The target is an RNA polymerase sigma-70 factor of the ECF subfamily, from Paenibacillus.

Target sequence: MKGTAVPSEKNEMRDASKSLSFGEKTEILKRYEAFSYQIAHYLLQEERAAQSAAEGALLELYRSEEFFRLTAIQKGEYVRKVSMKHALLVRRQADTSRMRA

Starting nanobody, numbered sequentially rather than by an antibody scheme: QVQLVESGGGLVQAGGSLRLSCAASGSLFFLSNLGWYRQAPGKQRELVATINSDGSINYADSVKGRFTISRDNAKNTVYLQMNSLKPEDTAVYYCRHERTFLGKNTVYWGQGTQVTVSS

In silico complex, binder last:
């Protein structure tokens, strides 16, 4: 209906760039710790490797401003993709170490 | 695993200021609860200040109003700004990182940096 909801958008409470605060970002990411770990563990079948992959995934998500603008459904899909990526990176590193042995 | 490196200690006259830094290497700094502890000769290590992942900050009563803890997540660094230093602030200052992941707590300590306040 209205071409601009400027007062409502300006009243989103923050005069900043609308970036989430540090605490808001960490609370969002904590919701995905178990999900990320479960994905990594499914692929790696080892706790230490899965934890390493999940930690890497969460760091990448923290650095992504786009992630925080996604809907809940989109966030879940994004976490899955990033967690799978990091699990595969961890597996590739393990394979390289085994070849050196 | 996380490695912690403190810096910024030294000798300073009473009333002076120092800024301690603790740089972390490794993942997940941003999810850690961070703190500074100190240990004077012959005493047990004691809490100075904390800054948690939820943003909460706490200070020991002996340093309130004189010390300020802060964090820079882009540099993986926690700071302790120490103003109005007193001889009783003389101690080795330790950086502490505490991380909880899937219910498991892991605590990391730095090697410490000496702060000496002369009268």

All structures here are modeled, and every effect on binding is predicted rather than measured.

Problem. Binder S53, in CDR2, has a backbone hydrogen bond with target T26 and also hydrogen-bonds to target K30. Binder K104, in CDR3, makes no steady contact. Does S53H/K104Y weaken or strengthen the association?

Solution. It greatly weakens the predicted association, leaving no reliable pose. Histidine may be too bulky for the serine's place, but the changes cannot be separated. The starting nanobody remains the working design.

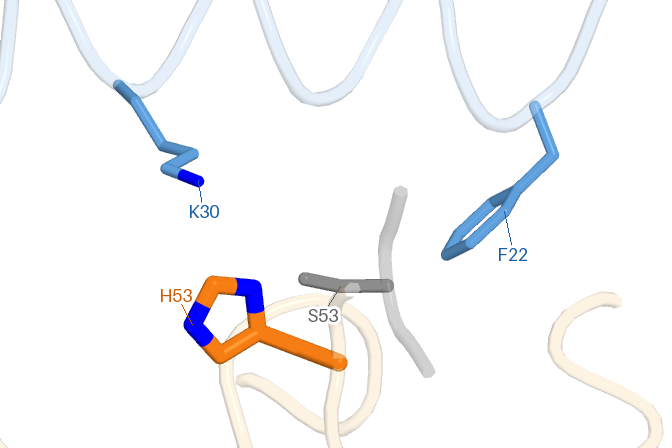
S53H near target F22 and K30, with the old side chain gray, the new one orange and target residues blue. Here and below, any dashes link polar atoms that lie close in one sampled model; the discussion ignores those that don't recur across predictions.

Problem. Binder F30, in CDR1, rests against target F22, L29, L58, L59 and Y62. Rate F30E: helps, hurts, or neutral?

Solution. It hurts predicted binding badly, and the binder cannot be placed with confidence. The likely cost is replacing an aromatic ring with a charge in a hydrophobic patch, where glutamate would shed water with little compensation.

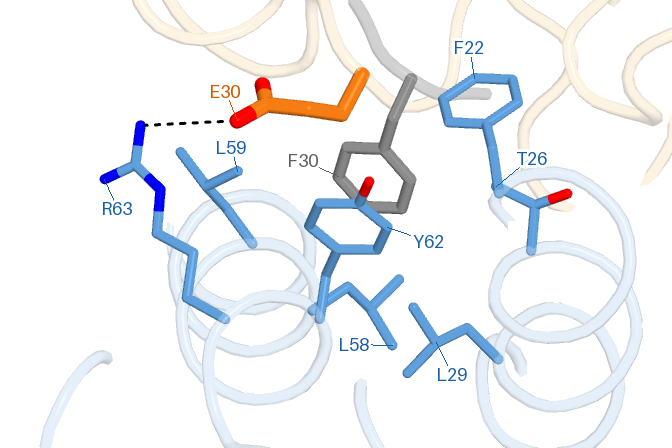
F30E among target F22, T26, L29, L58, L59, Y62 and R63.

Problem. Binder L102, in CDR3, lies against target E33, A34 and Y37. Identify the impact of L102Y on binding strength.

Solution. Predicted strength decreases, and the docking becomes uncertain. Tyrosine's larger, rigid ring may fit this stretch of target helix less well than leucine does.

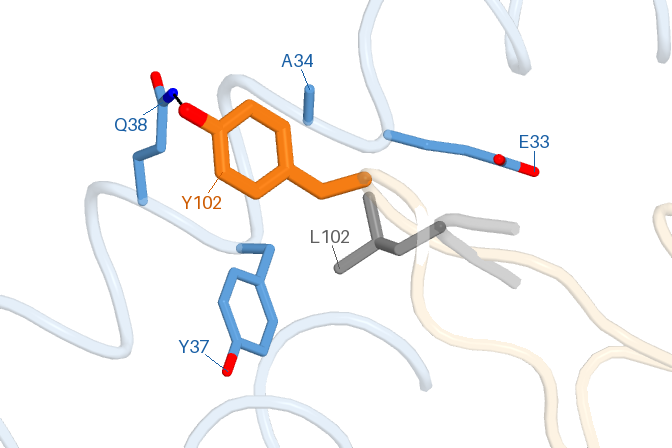
L102Y beside target E33, A34, Y37 and Q38.

Problem. Suppose L102A instead shortens the binder leucine that meets target E33, A34 and Y37. What happens to binding?

Solution. Binding is predicted to decrease, with no dependable pose. Alanine keeps the nonpolar character but probably cannot reach across the surface that leucine covers.

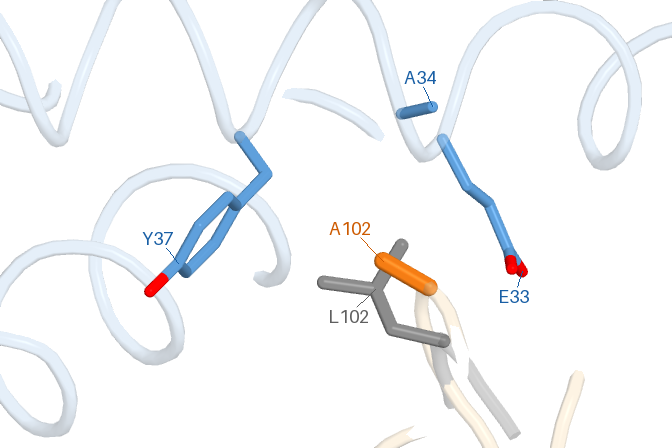
L102A beside target E33, A34 and Y37.

Problem. Binder F30 occupies the hydrophobic patch around target L29 and L58, while binder F101, in CDR3, touches target E33 and Q51. Does F30W/F101K weaken or strengthen the association?

Solution. It sharply weakens the modeled association, and no convincing complex emerges. Tryptophan may crowd the patch, or lysine may be a poor substitute for a flat ring despite the nearby target glutamate.

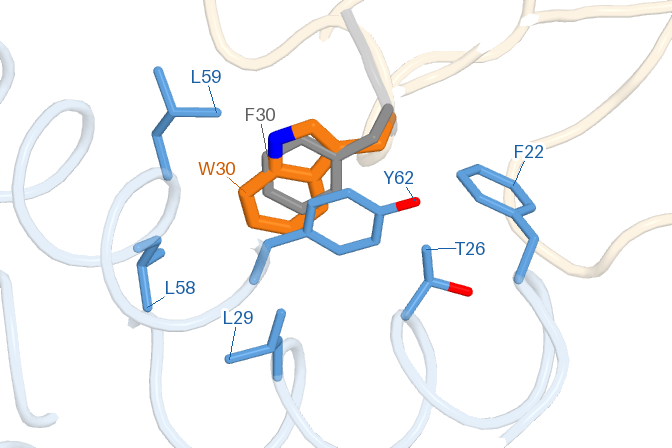
F30W among target F22, T26, L29, L58, L59 and Y62.

Problem. Binder F30 meets that same patch, and binder L102 meets target E33, A34 and Y37. Rate F30W/L102R: helps, hurts, or neutral?

Solution. It hurts predicted binding, though less than the previous mutant does. The pose is unresolved. Both changes add bulk and arginine adds charge, so either could be responsible.

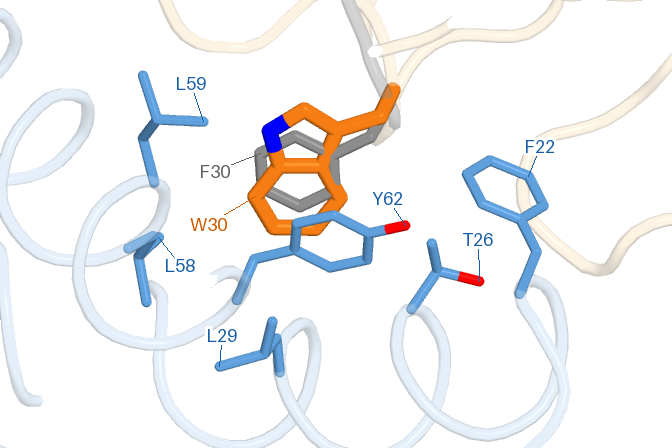
F30W, from F30W/L102R, with target F22, T26, L29, L58, L59 and Y62.

Problem. The ring of binder F101 leans on target E33 and Q51. Identify the impact of F101N on binding strength.

Solution. Computed strength decreases, and the binder's placement is doubtful. Glutamate and glutamine have nonpolar stems below their polar tips, and a broad ring probably covers these better than a small amide does.

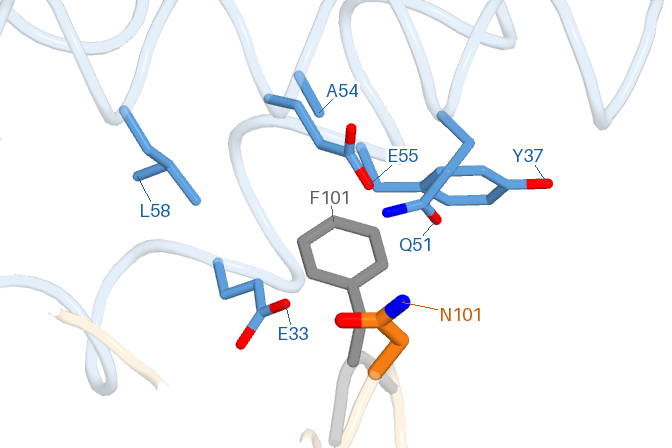
F101N with target E33, Y37, Q51, A54, E55 and L58.

Problem. Binder S53 hydrogen-bonds with target T26 and K30, and binder L102 touches target E33, A34 and Y37. What happens to binding with S53Y/L102E?

Solution. Predicted binding decreases, without a trustworthy structure to inspect. Tyrosine could crowd the serine's site, and the new glutamate could repel target E33, but this mutant isolates neither effect.

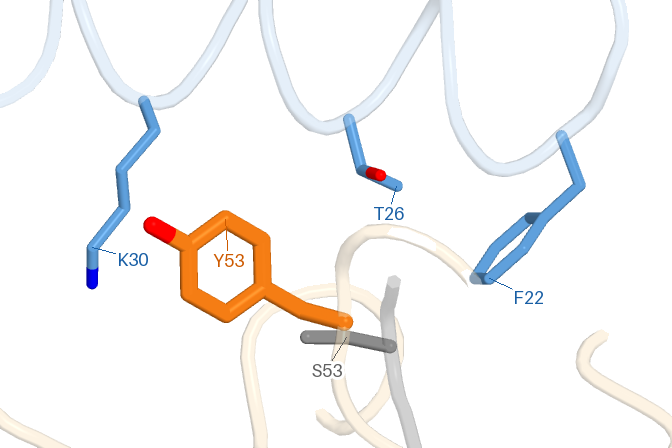
S53Y near target F22, T26 and K30.

Problem. F101L keeps a hydrophobic binder side chain where the ring meets target E33 and Q51. Does it weaken or strengthen the association?

Solution. It weakens the predicted association and gives no settled pose. Together with F101N, this suggests that the ring's size or flatness matters beyond hydrophobicity alone.

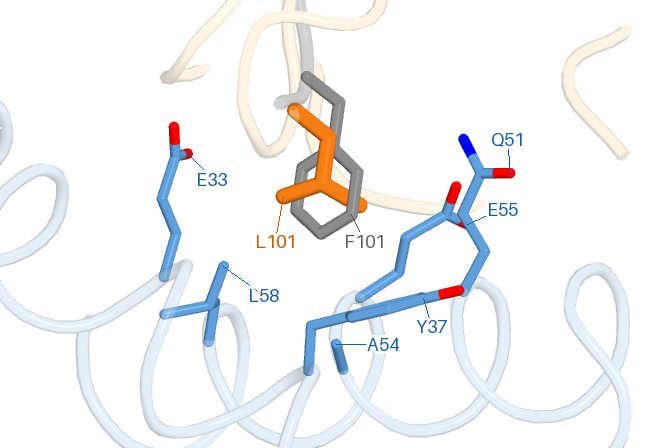
F101L with target E33, Y37, Q51, A54, E55 and L58.

Problem. Binder L31, in CDR1, touches target T26. Rate L31I: helps, hurts, or neutral?

Solution. It hurts in the prediction, and the contacts become uncertain. Isoleucine matches leucine in size but branches closer to the backbone, so shape is the likely problem.

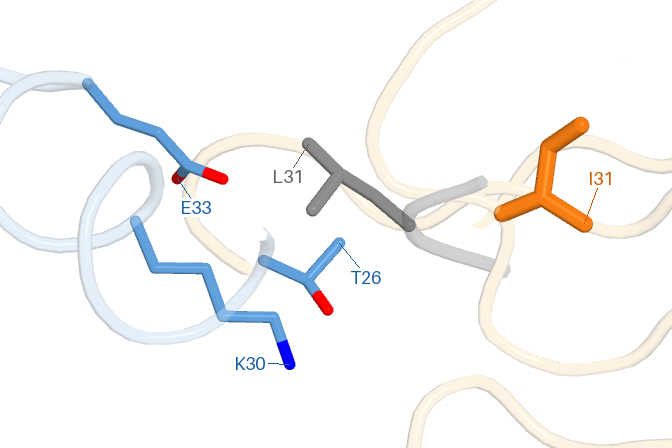
L31I near target T26, K30 and E33.

Problem. Binder L31 contacts target T26, and binder L102 contacts target E33, A34 and Y37. Identify the impact of L31M/L102V on binding strength.

Solution. Predicted strength is essentially unaffected, so the working design stays. Binder M31 trades target T26 for L29, K30 and E33, binder V102 keeps only target Y37, and binder F30 picks up target T26. Gains in CDR1 may offset losses in CDR3.

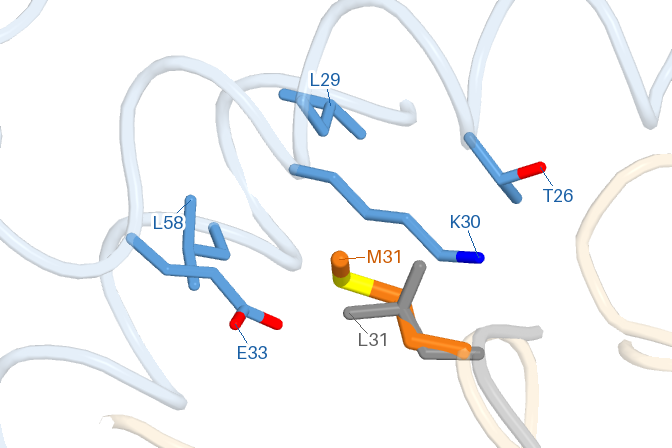
L31M with target T26, L29, K30, E33 and L58.

Problem. Binder L28, in CDR1, rests on target E55. If L28I is introduced, what happens to binding?

Solution. Predicted binding stays about the same, and the change is not kept. Binder I28 has no lasting contact, while binder D54 now meets target E27. The leucine's contact may contribute little, or the new one may compensate.

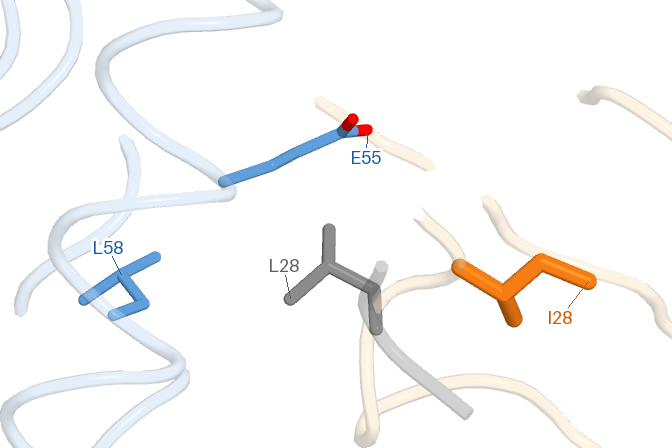
L28I near target E55 and L58.

Problem. Binder L28 touches target E55, and binder F101 touches target E33 and Q51. Does L28N/F101N weaken or strengthen the association?

Solution. It weakens the computed association, leaving the pose in doubt. F101N alone gives a similar setback, so L28N need not be doing further harm.

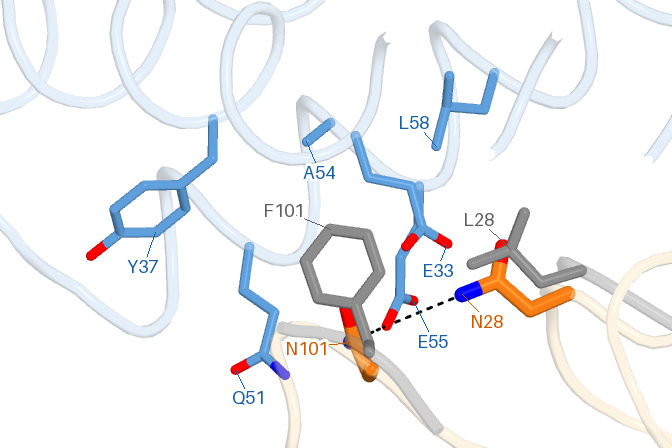
L28N/F101N with target E33, Y37, Q51, A54, E55 and L58.

Problem. Binder L31 sits against target T26, and binder L102 against target E33, A34 and Y37. Rate L31Q/L102I: helps, hurts, or neutral?

Solution. It hurts predicted binding, and no clear arrangement emerges. Glutamine's polarity, isoleucine's different branching, or both may disturb the packing.

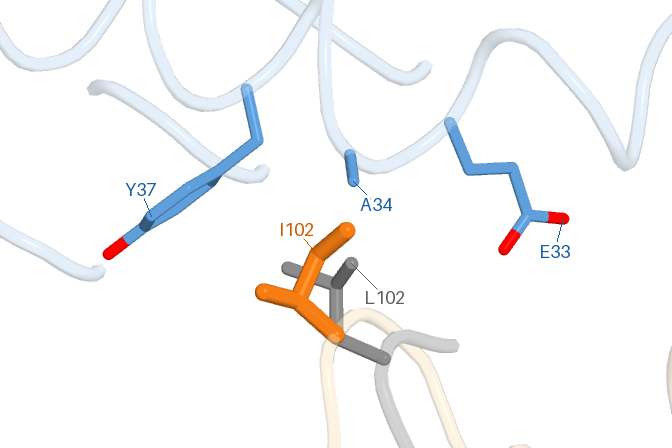
L102I beside target E33, A34 and Y37.

Problem. Binder S53 hydrogen-bonds with target T26 and K30, while binder R99, in CDR3, forms a salt bridge with target E55. Identify the impact of S53T/R99Y on binding strength.

Solution. Predicted strength increases, and this mutant becomes the working design. Binder T53 preserves the serine's hydrogen bonds, and binder Y99 both lies against target E55 and hydrogen-bonds to it. Binder F101 gains target A54, and binder L102 gains a backbone hydrogen bond with target E33. CDR3 may be seated better, though neither change can be credited alone.

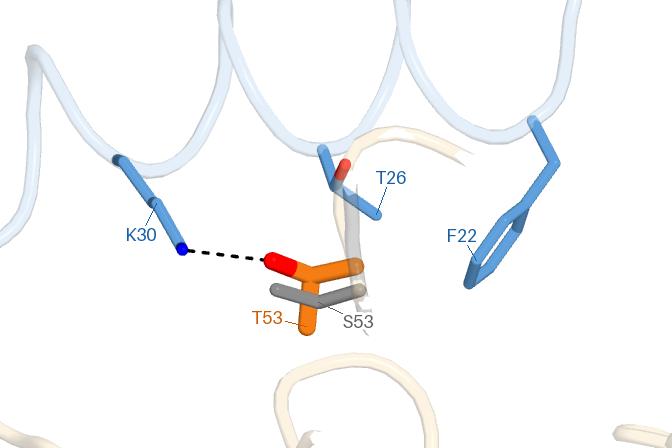
S53T near target F22, T26 and K30.

Problem. Binder L102 now has that backbone bond as well as its packing against target E33, A34 and Y37. What happens to binding if L102N is added?

Solution. Binding is expected to decrease. Binder N102 keeps the backbone bond but packs only against target Y37, while binder F101 gains target L58. The lost nonpolar coverage probably outweighs that gain.

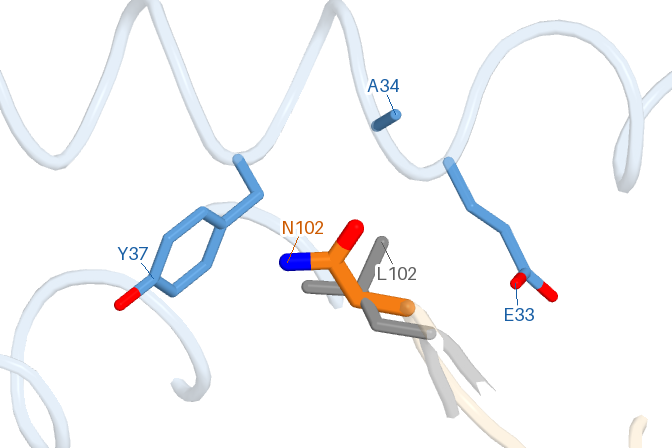
L102N beside target E33, A34 and Y37.

Problem. L102Q puts a longer amide in place of the binder leucine on target E33, A34 and Y37. Does it weaken or strengthen the association?

Solution. It weakens the modeled association. Binder Q102 retains the backbone bond with target E33 but packs only against target A34, and binder F30 gains contact with target L58. Neither amide appears to reproduce leucine's fit.

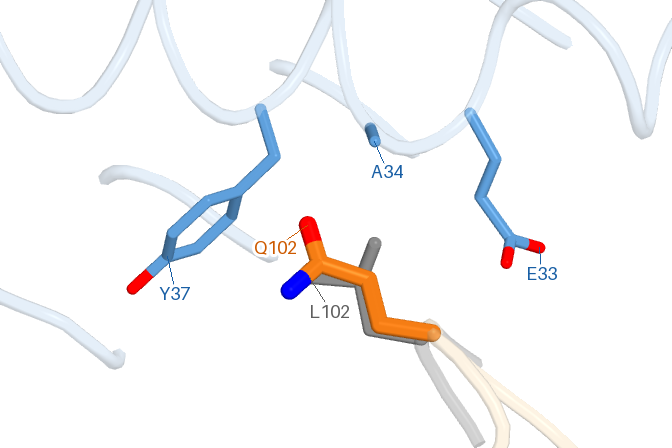
L102Q beside target E33, A34 and Y37.

Problem. Binder Y99 rests on target E55 and hydrogen-bonds to it. Rate Y99L: helps, hurts, or neutral?

Solution. It helps predicted binding and joins S53T in the working design. Binder L99 itself makes no steady target contact. Binder F30 gains target L58 and loses F22, binder F101 gains target E55 and loses Y37, binder T53 adds packing against target T26, and binder L102 loses target A34. These exchanges do not clearly explain the gain, though leucine may let neighboring residues settle more favorably.

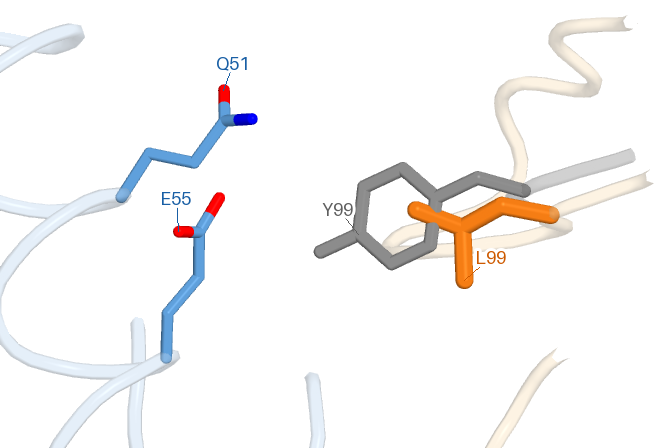
Y99L near target Q51 and E55.

Problem. In this working design, binder L102 touches target E33 and Y37 and keeps its backbone bond with E33. Identify the impact of L102Q on binding strength here.

Solution. Predicted strength decreases greatly, and this time no credible pose remains. The same change costs more than before, suggesting that this interface relies more heavily on the leucine.

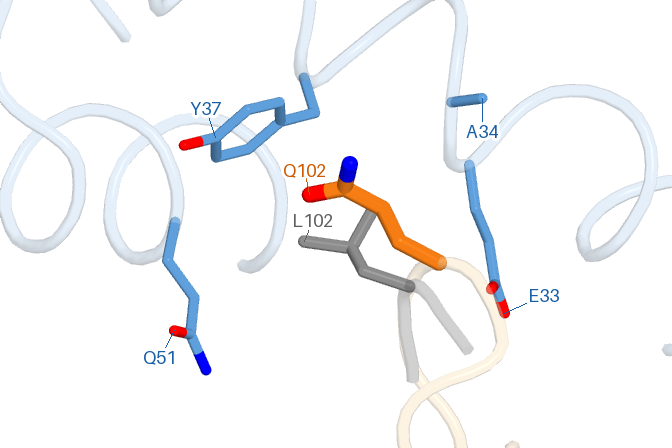
L102Q with target E33, A34, Y37 and Q51.

The best design overall carries S53T/R99L relative to the start. It is predicted to bind far better than the starting nanobody, with moderate confidence in the modeled interface.

Final sequence: QVQLVESGGGLVQAGGSLRLSCAASGSLFFLSNLGWYRQAPGKQRELVATINTDGSINYADSVKGRFTISRDNAKNTVYLQMNSLKPEDTAVYYCRHELTFLGKNTVYWGQGTQVTVSS

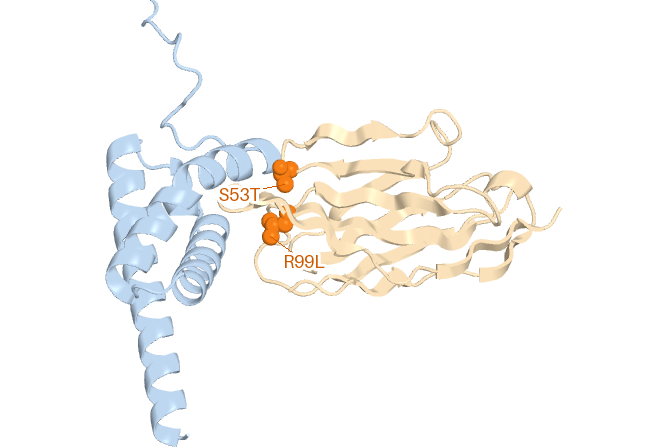
The final complex, with the target pale blue, the binder pale orange and the side chains changed by S53T/R99L as orange spheres.

The predictions favor a binder that lays well-fitted nonpolar side chains across the target's helices. Binder F30 supplies a ring for target L29, L58, L59 and Y62. Binder F101 supplies another across target E33, Q51, A54, E55 and L58. Binder L102 provides a medium-sized aliphatic group against target E33 and Y37, plus a backbone hydrogen bond with E33.

Around this core, binder L31 meets target T26 and K30, and a small hydroxyl-bearing residue at binder position 53 hydrogen-bonds with the same pair. Binder S27 and L28 meet target E55, and the binder's framework residues R71 and N73 rest on target F22. The favored combination has threonine at binder position 53 and leucine at 99, with no need for the original salt bridge.

The predictions tolerate L28I and the paired L31M/L102V. They argue against a negative charge at binder position 30, isoleucine at 31, giving up the ring at 101, and alanine, tyrosine or an amide at 102. Bulkier rings at binder positions 30 and 53, and charges at 101 and 102, also look unfavorable, although that evidence comes only from paired changes.